The target is a phosphoesterase: MLLVAVSDSHDNIAAIKKLGDALRSRGVSLVIHAGDWVSPFTARFLREAVGEGVRVVGVWGNNEGERPYFLEVAKKFNVEIAGDAAELEVAGRKIAVYHGTSPVLLKALAESGLYDIVIYGHTHQAVIEKRGRTLVVNPGELCGCLTGRSSYALINVEKLEVDLIYLT

The starting binder is a nanobody (VHH): QVQLVESGGGLVQAGGSLRLSCVVSGSLSGLIIYGWYRQAPGKQRELVAAILDPGGTFYVDSVKGRFTISKDNAKKTVYLQMNSLKPEDTADYFCNLAMLGFYERLVWGQGTQVTVSS

Modelled complex:
Amino acid sequence: MLLVAVSDSHDNIAAIKKLGDALRSRGVSLVIHAGDWVSPFTARFLREAVGEGVRVVGVWGNNEGERPYFLEVAKKFNVEIAGDAAELEVAGRKIAVYHGTSPVLLKALAESGLYDIVIYGHTHQAVIEKRGRTLVVNPGELCGCLTGRSSYALINVEKLEVDLIYLT
Amino acid sequence: QVQLVESGGGLVQAGGSLRLSCVVSGSLSGLIIYGWYRQAPGKQRELVAAILDPGGTFYVDSVKGRFTISKDNAKKTVYLQMNSLKPEDTADYFCNLAMLGFYERLVWGQGTQVTVSS
């Protein structure tokens, strides 16, 4: 099973579309967004980019100002929003998603030993590391807005293998 | 209203033990992280140990093997068992609750003082 992690799209619709173009040939089953979408309509654009056969799950970052309306748009486009954090079980693997607004809480999640994969964002810096049994992934910024480089992470869930992929 | 009440602090000689308790009341939602923090005079408040509601624990390196965090769901109580205490463990200890739901909520207790004499 292939999972794509993105974060920090910050209303960059062109980057979302480019992501969709990149994913069409890869057989991706799940897209996780680790927060800082910003505008509610980015839920629509992400759905349109990745197509109807892909599960989309997201969490809040620290920049969503219209959360009730965001939930209405997300529901309309079958985008699951789990709130500040998500816990998923996928292909026998336990996954936590947290934007990382609190570095202390992120550290507790990542080092708890509960999860096979922890996905975060917030720093706009791509990171792939292991902390004990846990694969800890920041896919970097989809927006490319702070580093000049747009990125996502491609994860083979069963193998716990991660590729960081730059769109720019 | 979520409230946290700590107890169990006091004066203890180096090498001794204390057990801190944090009684939790109120309704909880979301992903729950229970934490013990400490603040020594003139220092920043730091996380010492955490336990997640599904299970799983985290300890800072300075307390690994000496401190144990646990919870009793029936009593709605979080414990910190502190063994082999050192003078550098002297601090105010605070219970903390993080609820990661639709909005992040943090709740703090009032603290309990631990003094470790040499």

Residues are numbered sequentially along each chain, not by an antibody scheme. The site includes a target helix bearing Val104, Leu105, Ala108 and Leu109, met by the binder's framework and CDR loops. Nearby, CDR3 hydrogen-bonds to the target loop at Asp84 and reaches target Trp60, Arg67 and Leu71, while CDR1 touches target Glu87 on a strand.

All structures and outcomes here are computed predictions, not laboratory measurements. Each step alters the reference, the best binder so far.

## Step 1: Positions 102 and 103

In CDR3, changing phenylalanine 102 to proline and tyrosine 103 to valine gives a far poorer predicted binder. The original rings lie against target Arg67, with Phe102 also covering Trp60 and Leu71. The variant cannot be placed reliably, so lost aromatic packing and a loop distorted by proline are only possible explanations.

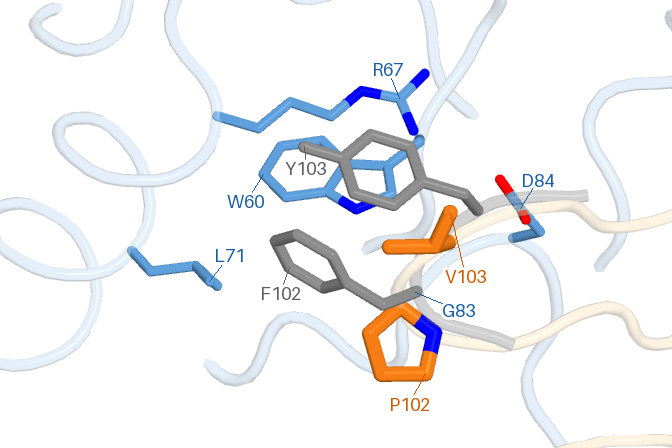
Phenylalanine 102 to proline and tyrosine 103 to valine near target Trp60, Arg67 and Leu71, with old side chains gray, new ones orange and target residues blue. In every panel, a dashed line is a polar contact in that particular model; the discussion ignores those that don't recur across predictions.

## Step 2: Position 106

With leucine 106 to histidine in CDR3, predicted affinity is higher. Leucine only grazes target Leu105, whereas histidine rests against it, perhaps because a flat ring fits better here. This becomes the reference.

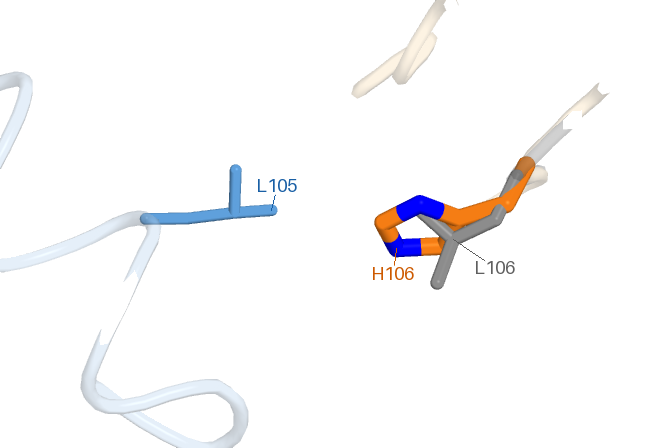
Leucine 106 to histidine beside target Leu105.

## Step 3: Positions 31, 57, 100 and 102

The combination of leucine 31 to isoleucine (CDR1), threonine 57 to isoleucine (CDR2), leucine 100 to valine and phenylalanine 102 to tryptophan (both CDR3) underperforms in silico. Ile31 keeps target Glu87 but loses Ala85 and Leu109. Trp102 leaves target Trp60 and Arg67 for residues 81–84. CDR2 also loses packing around the helix, and these losses may outweigh the new backbone hydrogen bonds.

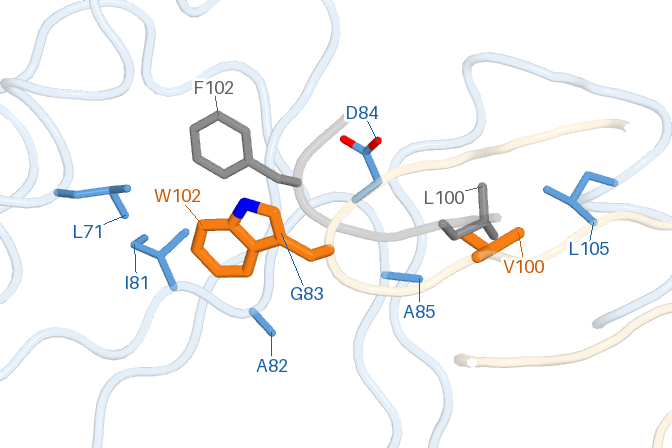
Phenylalanine 102 to tryptophan and leucine 100 to valine near target Leu71, Asp84 and Leu105.

## Step 4: Position 100

Changing leucine 100 to arginine is predicted to weaken binding greatly. Leucine nestles against target Asp84, Ala85 and Tyr98, while the variant has no dependable pose. A long, charged side chain probably suits this largely nonpolar spot poorly, despite the nearby aspartate.

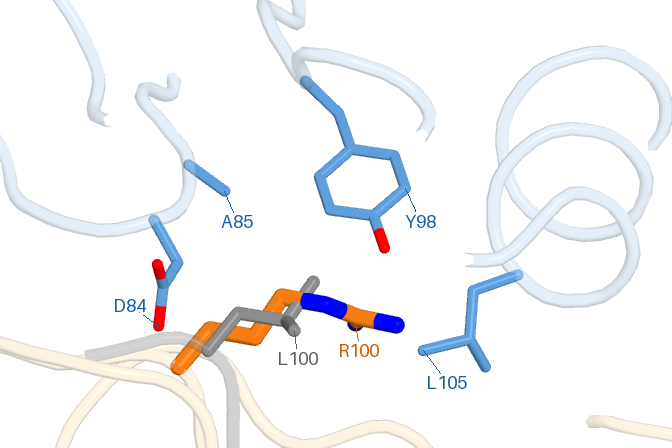
Leucine 100 to arginine, overlaid on the earlier pose, near target Asp84, Ala85 and Tyr98.

## Step 5: Positions 52 and 102

Predicted affinity is lower with leucine 52 to phenylalanine in CDR2 and phenylalanine 102 to glutamine. Phe52 trades target Tyr115 for Ala108, and CDR1 loses target Leu109. Gln102 hydrogen-bonds to target Trp60 and Arg67 but lacks the ring's packing, a plausible cost.

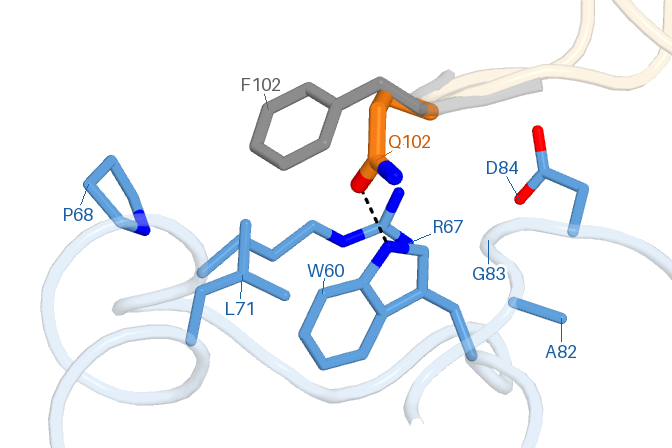
Phenylalanine 102 to glutamine near target Trp60, Arg67 and Leu71.

## Step 6: Positions 28 and 104

Together, leucine 28 to threonine in CDR1 and glutamate 104 to threonine in CDR3 are predicted to strengthen binding. Position 104 keeps its backbone hydrogen bond to target Asp84, while its side chain switches from target Tyr98 to Asp84. Removing a negative charge beside that aspartate may help. Position 28 makes no lasting contact either way, but could contribute indirectly. Both replacements carry forward.

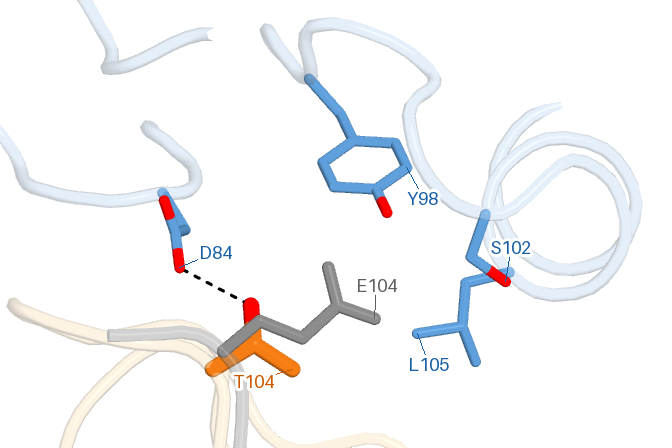
Glutamate 104 to threonine near target Asp84 and Tyr98.

## Step 7: Positions 54, 58, 103 and 104

Changing proline 54 to arginine and phenylalanine 58 to valine in CDR2, with tyrosine 103 to glycine and threonine 104 to glutamate, yields a better predicted binder. Position 54 leaves target Leu114 and forms a salt bridge with Glu87. Val58 retains the ring's helix contacts and adds target Ser112. Gly103 gives up target Arg67 for a backbone hydrogen bond to Asp84, and Glu104 regains target Tyr98. Elsewhere, hydrogen bonds to target Ser112 and Trp60 disappear. This step cannot apportion credit, and all four enter the reference.

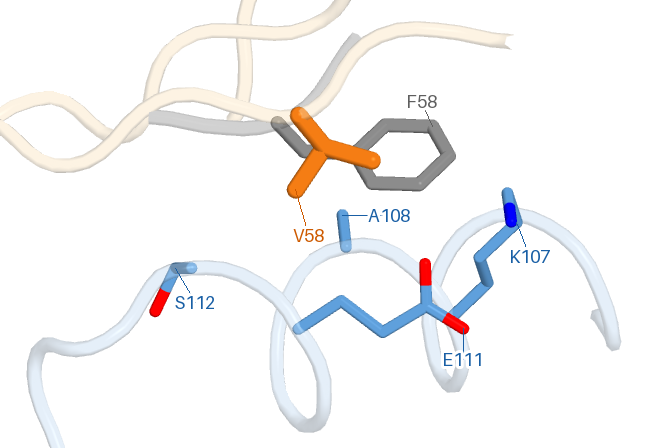
Phenylalanine 58 to valine beside target Lys107, Ala108, Glu111 and Ser112.

## Step 8: Position 103

Glycine 103 to serine is predicted to be strongly deleterious. The hydrogen bond to target Asp84 survives, binder Phe102 gains one to target Arg67, and framework Leu47 loses target Lys107. These shifts hardly explain the drop; the loop may need a backbone shape that favors glycine.

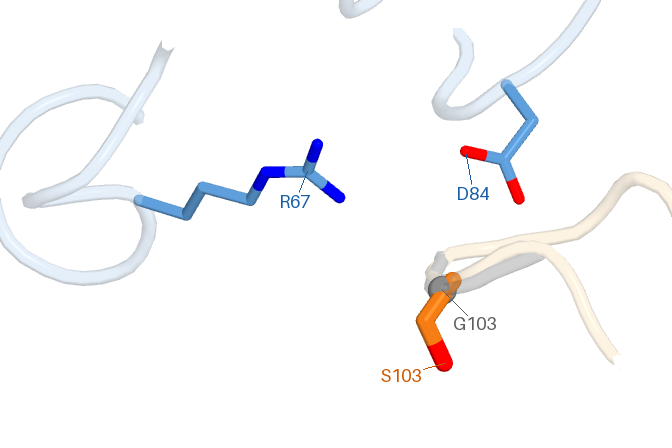
Glycine 103 to serine near target Arg67 and Asp84.

## Step 9: Positions 103 and 106

With glycine 103 to tyrosine and histidine 106 to tyrosine, predicted affinity is much lower. Both positions keep their target partners, Asp84 and Leu105, so the contacts reveal little. The serine result makes the loss of glycine a likely contributor.

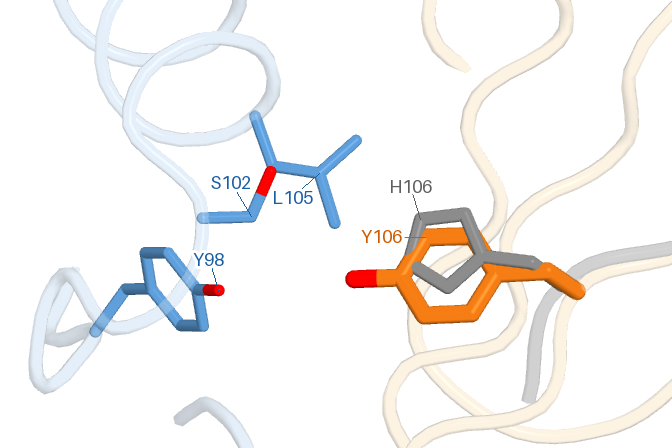
Histidine 106 to tyrosine near target Tyr98, Ser102 and Leu105.

## Step 10: Position 52

Leucine 52 to isoleucine is predicted to be neutral. The side chain still meets target Ser112 and Leu114, exchanging Ala108 and Tyr115 for Leu109. Either aliphatic shape seems acceptable, and the reference keeps leucine.

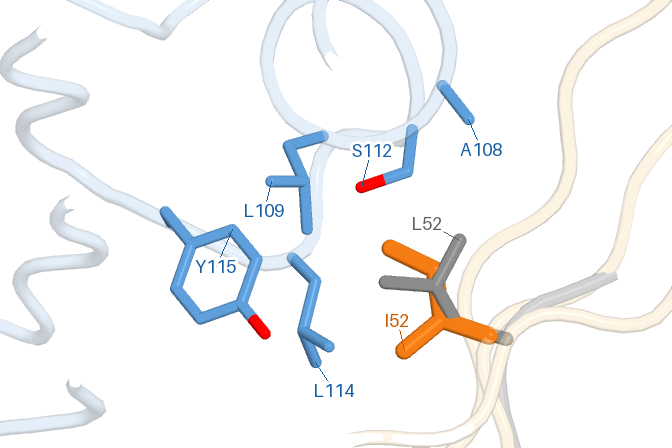
Leucine 52 to isoleucine among target Leu109, Ser112, Leu114 and Tyr115.

## Step 11: Positions 99 and 102

Pairing methionine 99 to histidine with phenylalanine 102 to glycine in CDR3 makes a much poorer predicted binder. Without its ring, position 102 no longer lies against target Leu71, Ala82 and Gly83. Binder Gly101 also loses its hydrogen bonds to target Asp84, suggesting that the ring steadies the neighboring backbone.

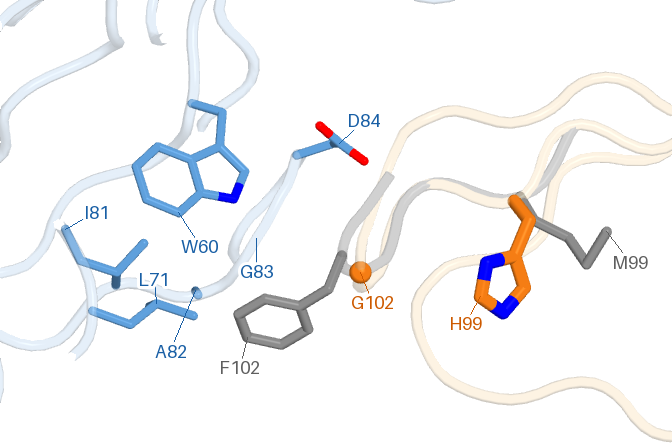
Phenylalanine 102 to glycine and methionine 99 to histidine, with target Leu71, Gly83 and Asp84.

## Step 12: Positions 31, 55, 56 and 102

A variant with leucine 31 to tyrosine, glycine 55 to tyrosine, glycine 56 to serine and phenylalanine 102 to alanine underperforms severely in silico. The nanobody adopts another pose, with Tyr31 against target His10 and Asn63 instead of Glu87 and Leu109. Ala102 leaves the ring's patch, and the new CDR2 residues only brush the target. No single cause can be identified.

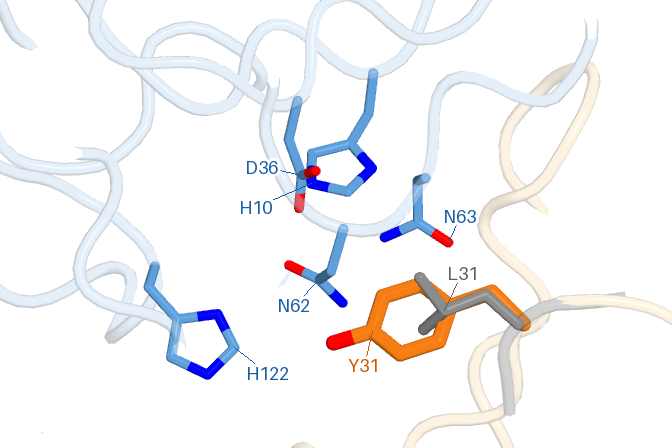
Leucine 31 to tyrosine near target His10 and Asn63, with the old binder overlaid on the new pose.

## Step 13: Position 99

On its own, methionine 99 to histidine lowers predicted affinity. Both residues merely skim target Asp84, although binder Leu31 loses target Glu87, so the effect may be indirect. The drop is smaller than in step 11, implying that removing Phe102 adds its own cost there.

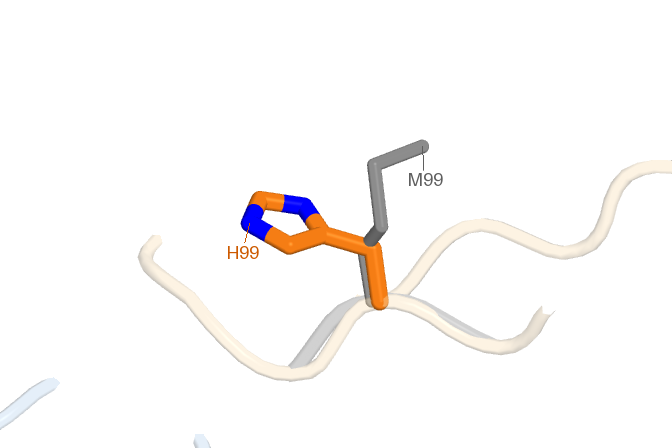
Methionine 99 to histidine, with no target residue near enough to draw.

## Step 14: Positions 54, 58, 102 and 106

Combining arginine 54 to proline, valine 58 to phenylalanine, phenylalanine 102 to tyrosine and histidine 106 to leucine is predicted to weaken binding. The salt bridge to target Glu87 vanishes and position 106 withdraws from target Leu105. A new hydrogen bond from Tyr102 to the backbone of target Ile81 apparently does not compensate.

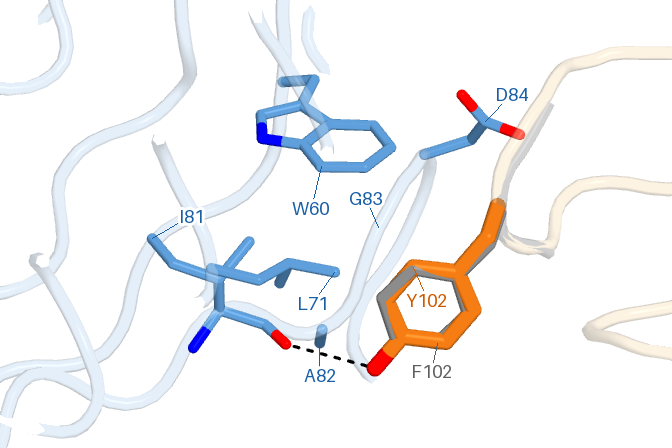
Phenylalanine 102 to tyrosine near target Trp60, Leu71 and Ile81.

## Step 15: Positions 58 and 101

Valine 58 to tyrosine with glycine 101 to arginine gives a poorer predicted binder. Arg101 preserves the backbone bonds to target Asp84. Tyr58 loses target Ser112, and binder Ile33, Leu47 and Leu52 each lose a helix contact, though others form. The same losses accompany Phe58 in step 14, hinting that a ring here shifts how the binder sits.

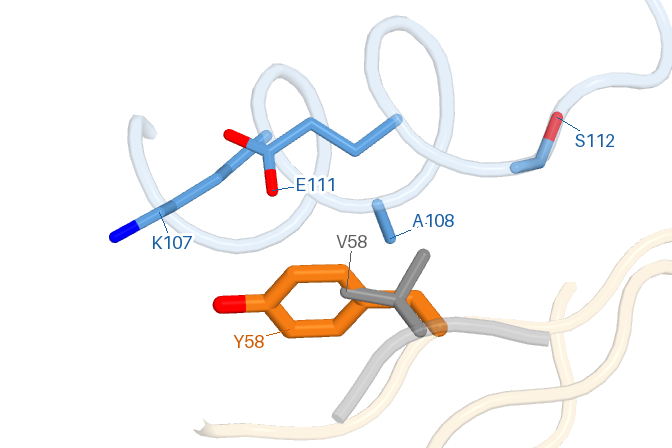
Valine 58 to tyrosine beside target Lys107, Ala108, Glu111 and Ser112.

## Step 16: Positions 54, 58, 100 and 104

With arginine 54 to tyrosine, valine 58 to arginine, leucine 100 to methionine and glutamate 104 to phenylalanine, predicted affinity is far lower. No trustworthy pose emerges. The replacements remove the side chains that form polar bonds with target Glu87 and Tyr98 and alter two packing residues, any of which could matter.

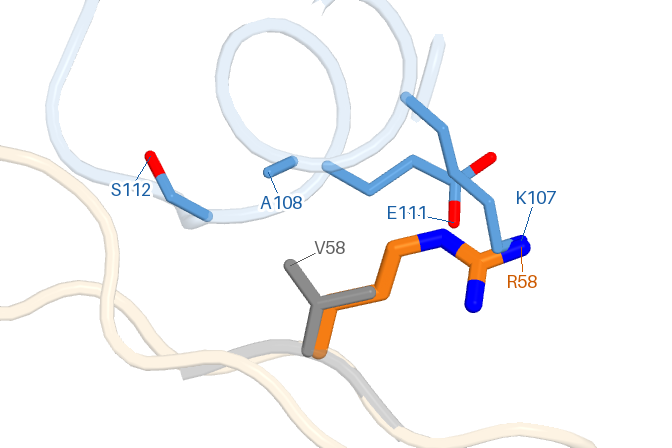
Valine 58 to arginine, overlaid on the earlier pose, near target Lys107 and Glu111.

## Step 17: Position 102

Alone, phenylalanine 102 to tyrosine leaves predicted affinity essentially unchanged. The ring still covers target Leu71, Ala82 and Gly83, and its added hydrogen bond to the Ile81 backbone brings no evident gain. The loss in step 14 therefore probably comes from the other replacements. The reference keeps phenylalanine.

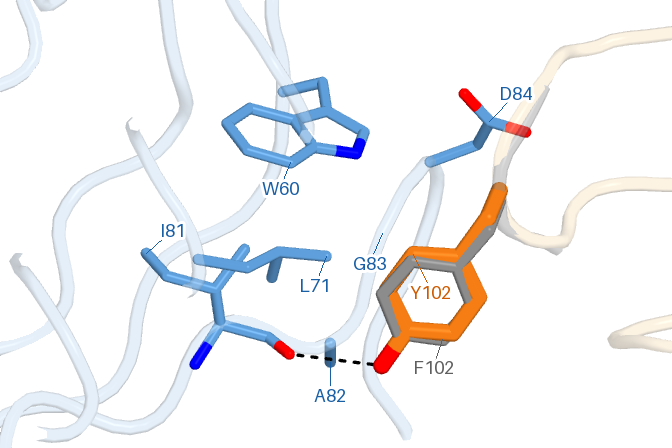
Phenylalanine 102 to tyrosine beside target Leu71, Ile81, Ala82 and Gly83.

## What the predictions favor

The best design comes from step 7 and is a far better predicted binder than the start, differing by Thr28, Arg54, Val58, Gly103 and His106.

Its sequence is: QVQLVESGGGLVQAGGSLRLSCVVSGSTSGLIIYGWYRQAPGKQRELVAAILDRGGTVYVDSVKGRFTISKDNAKKTVYLQMNSLKPEDTADYFCNLAMLGFGERHVWGQGTQVTVSS

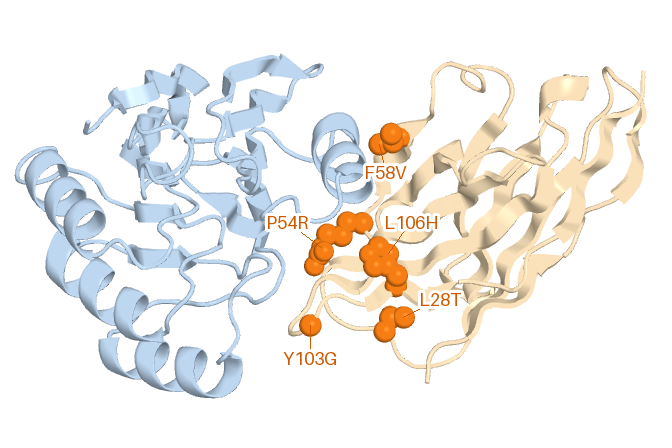
The final complex, with the target pale blue, the binder pale orange and side chains that differ from the start as orange spheres.

In this confidently modelled interface, the CDR3 backbone at positions 101, 103 and 104 grips target Asp84. The predictions favor glycine at binder position 103, methionine over histidine at 99, leucine at 100, and phenylalanine or tyrosine at 102 against target Leu71. Glutamate and threonine can each supply a side-chain hydrogen bond at 104.

Along the target helix, the favored binder surface is mostly nonpolar: Leu31, Ile33, Tyr37, Leu47, leucine or isoleucine at 52, and Val58, with His106 against target Leu105. Binder Arg54 complements target Glu87, although neither it nor Val58 is tested alone. The predictions argue most strongly against arginine at 100, replacing glycine at 103, and combinations that strip the aromatic ring from 102.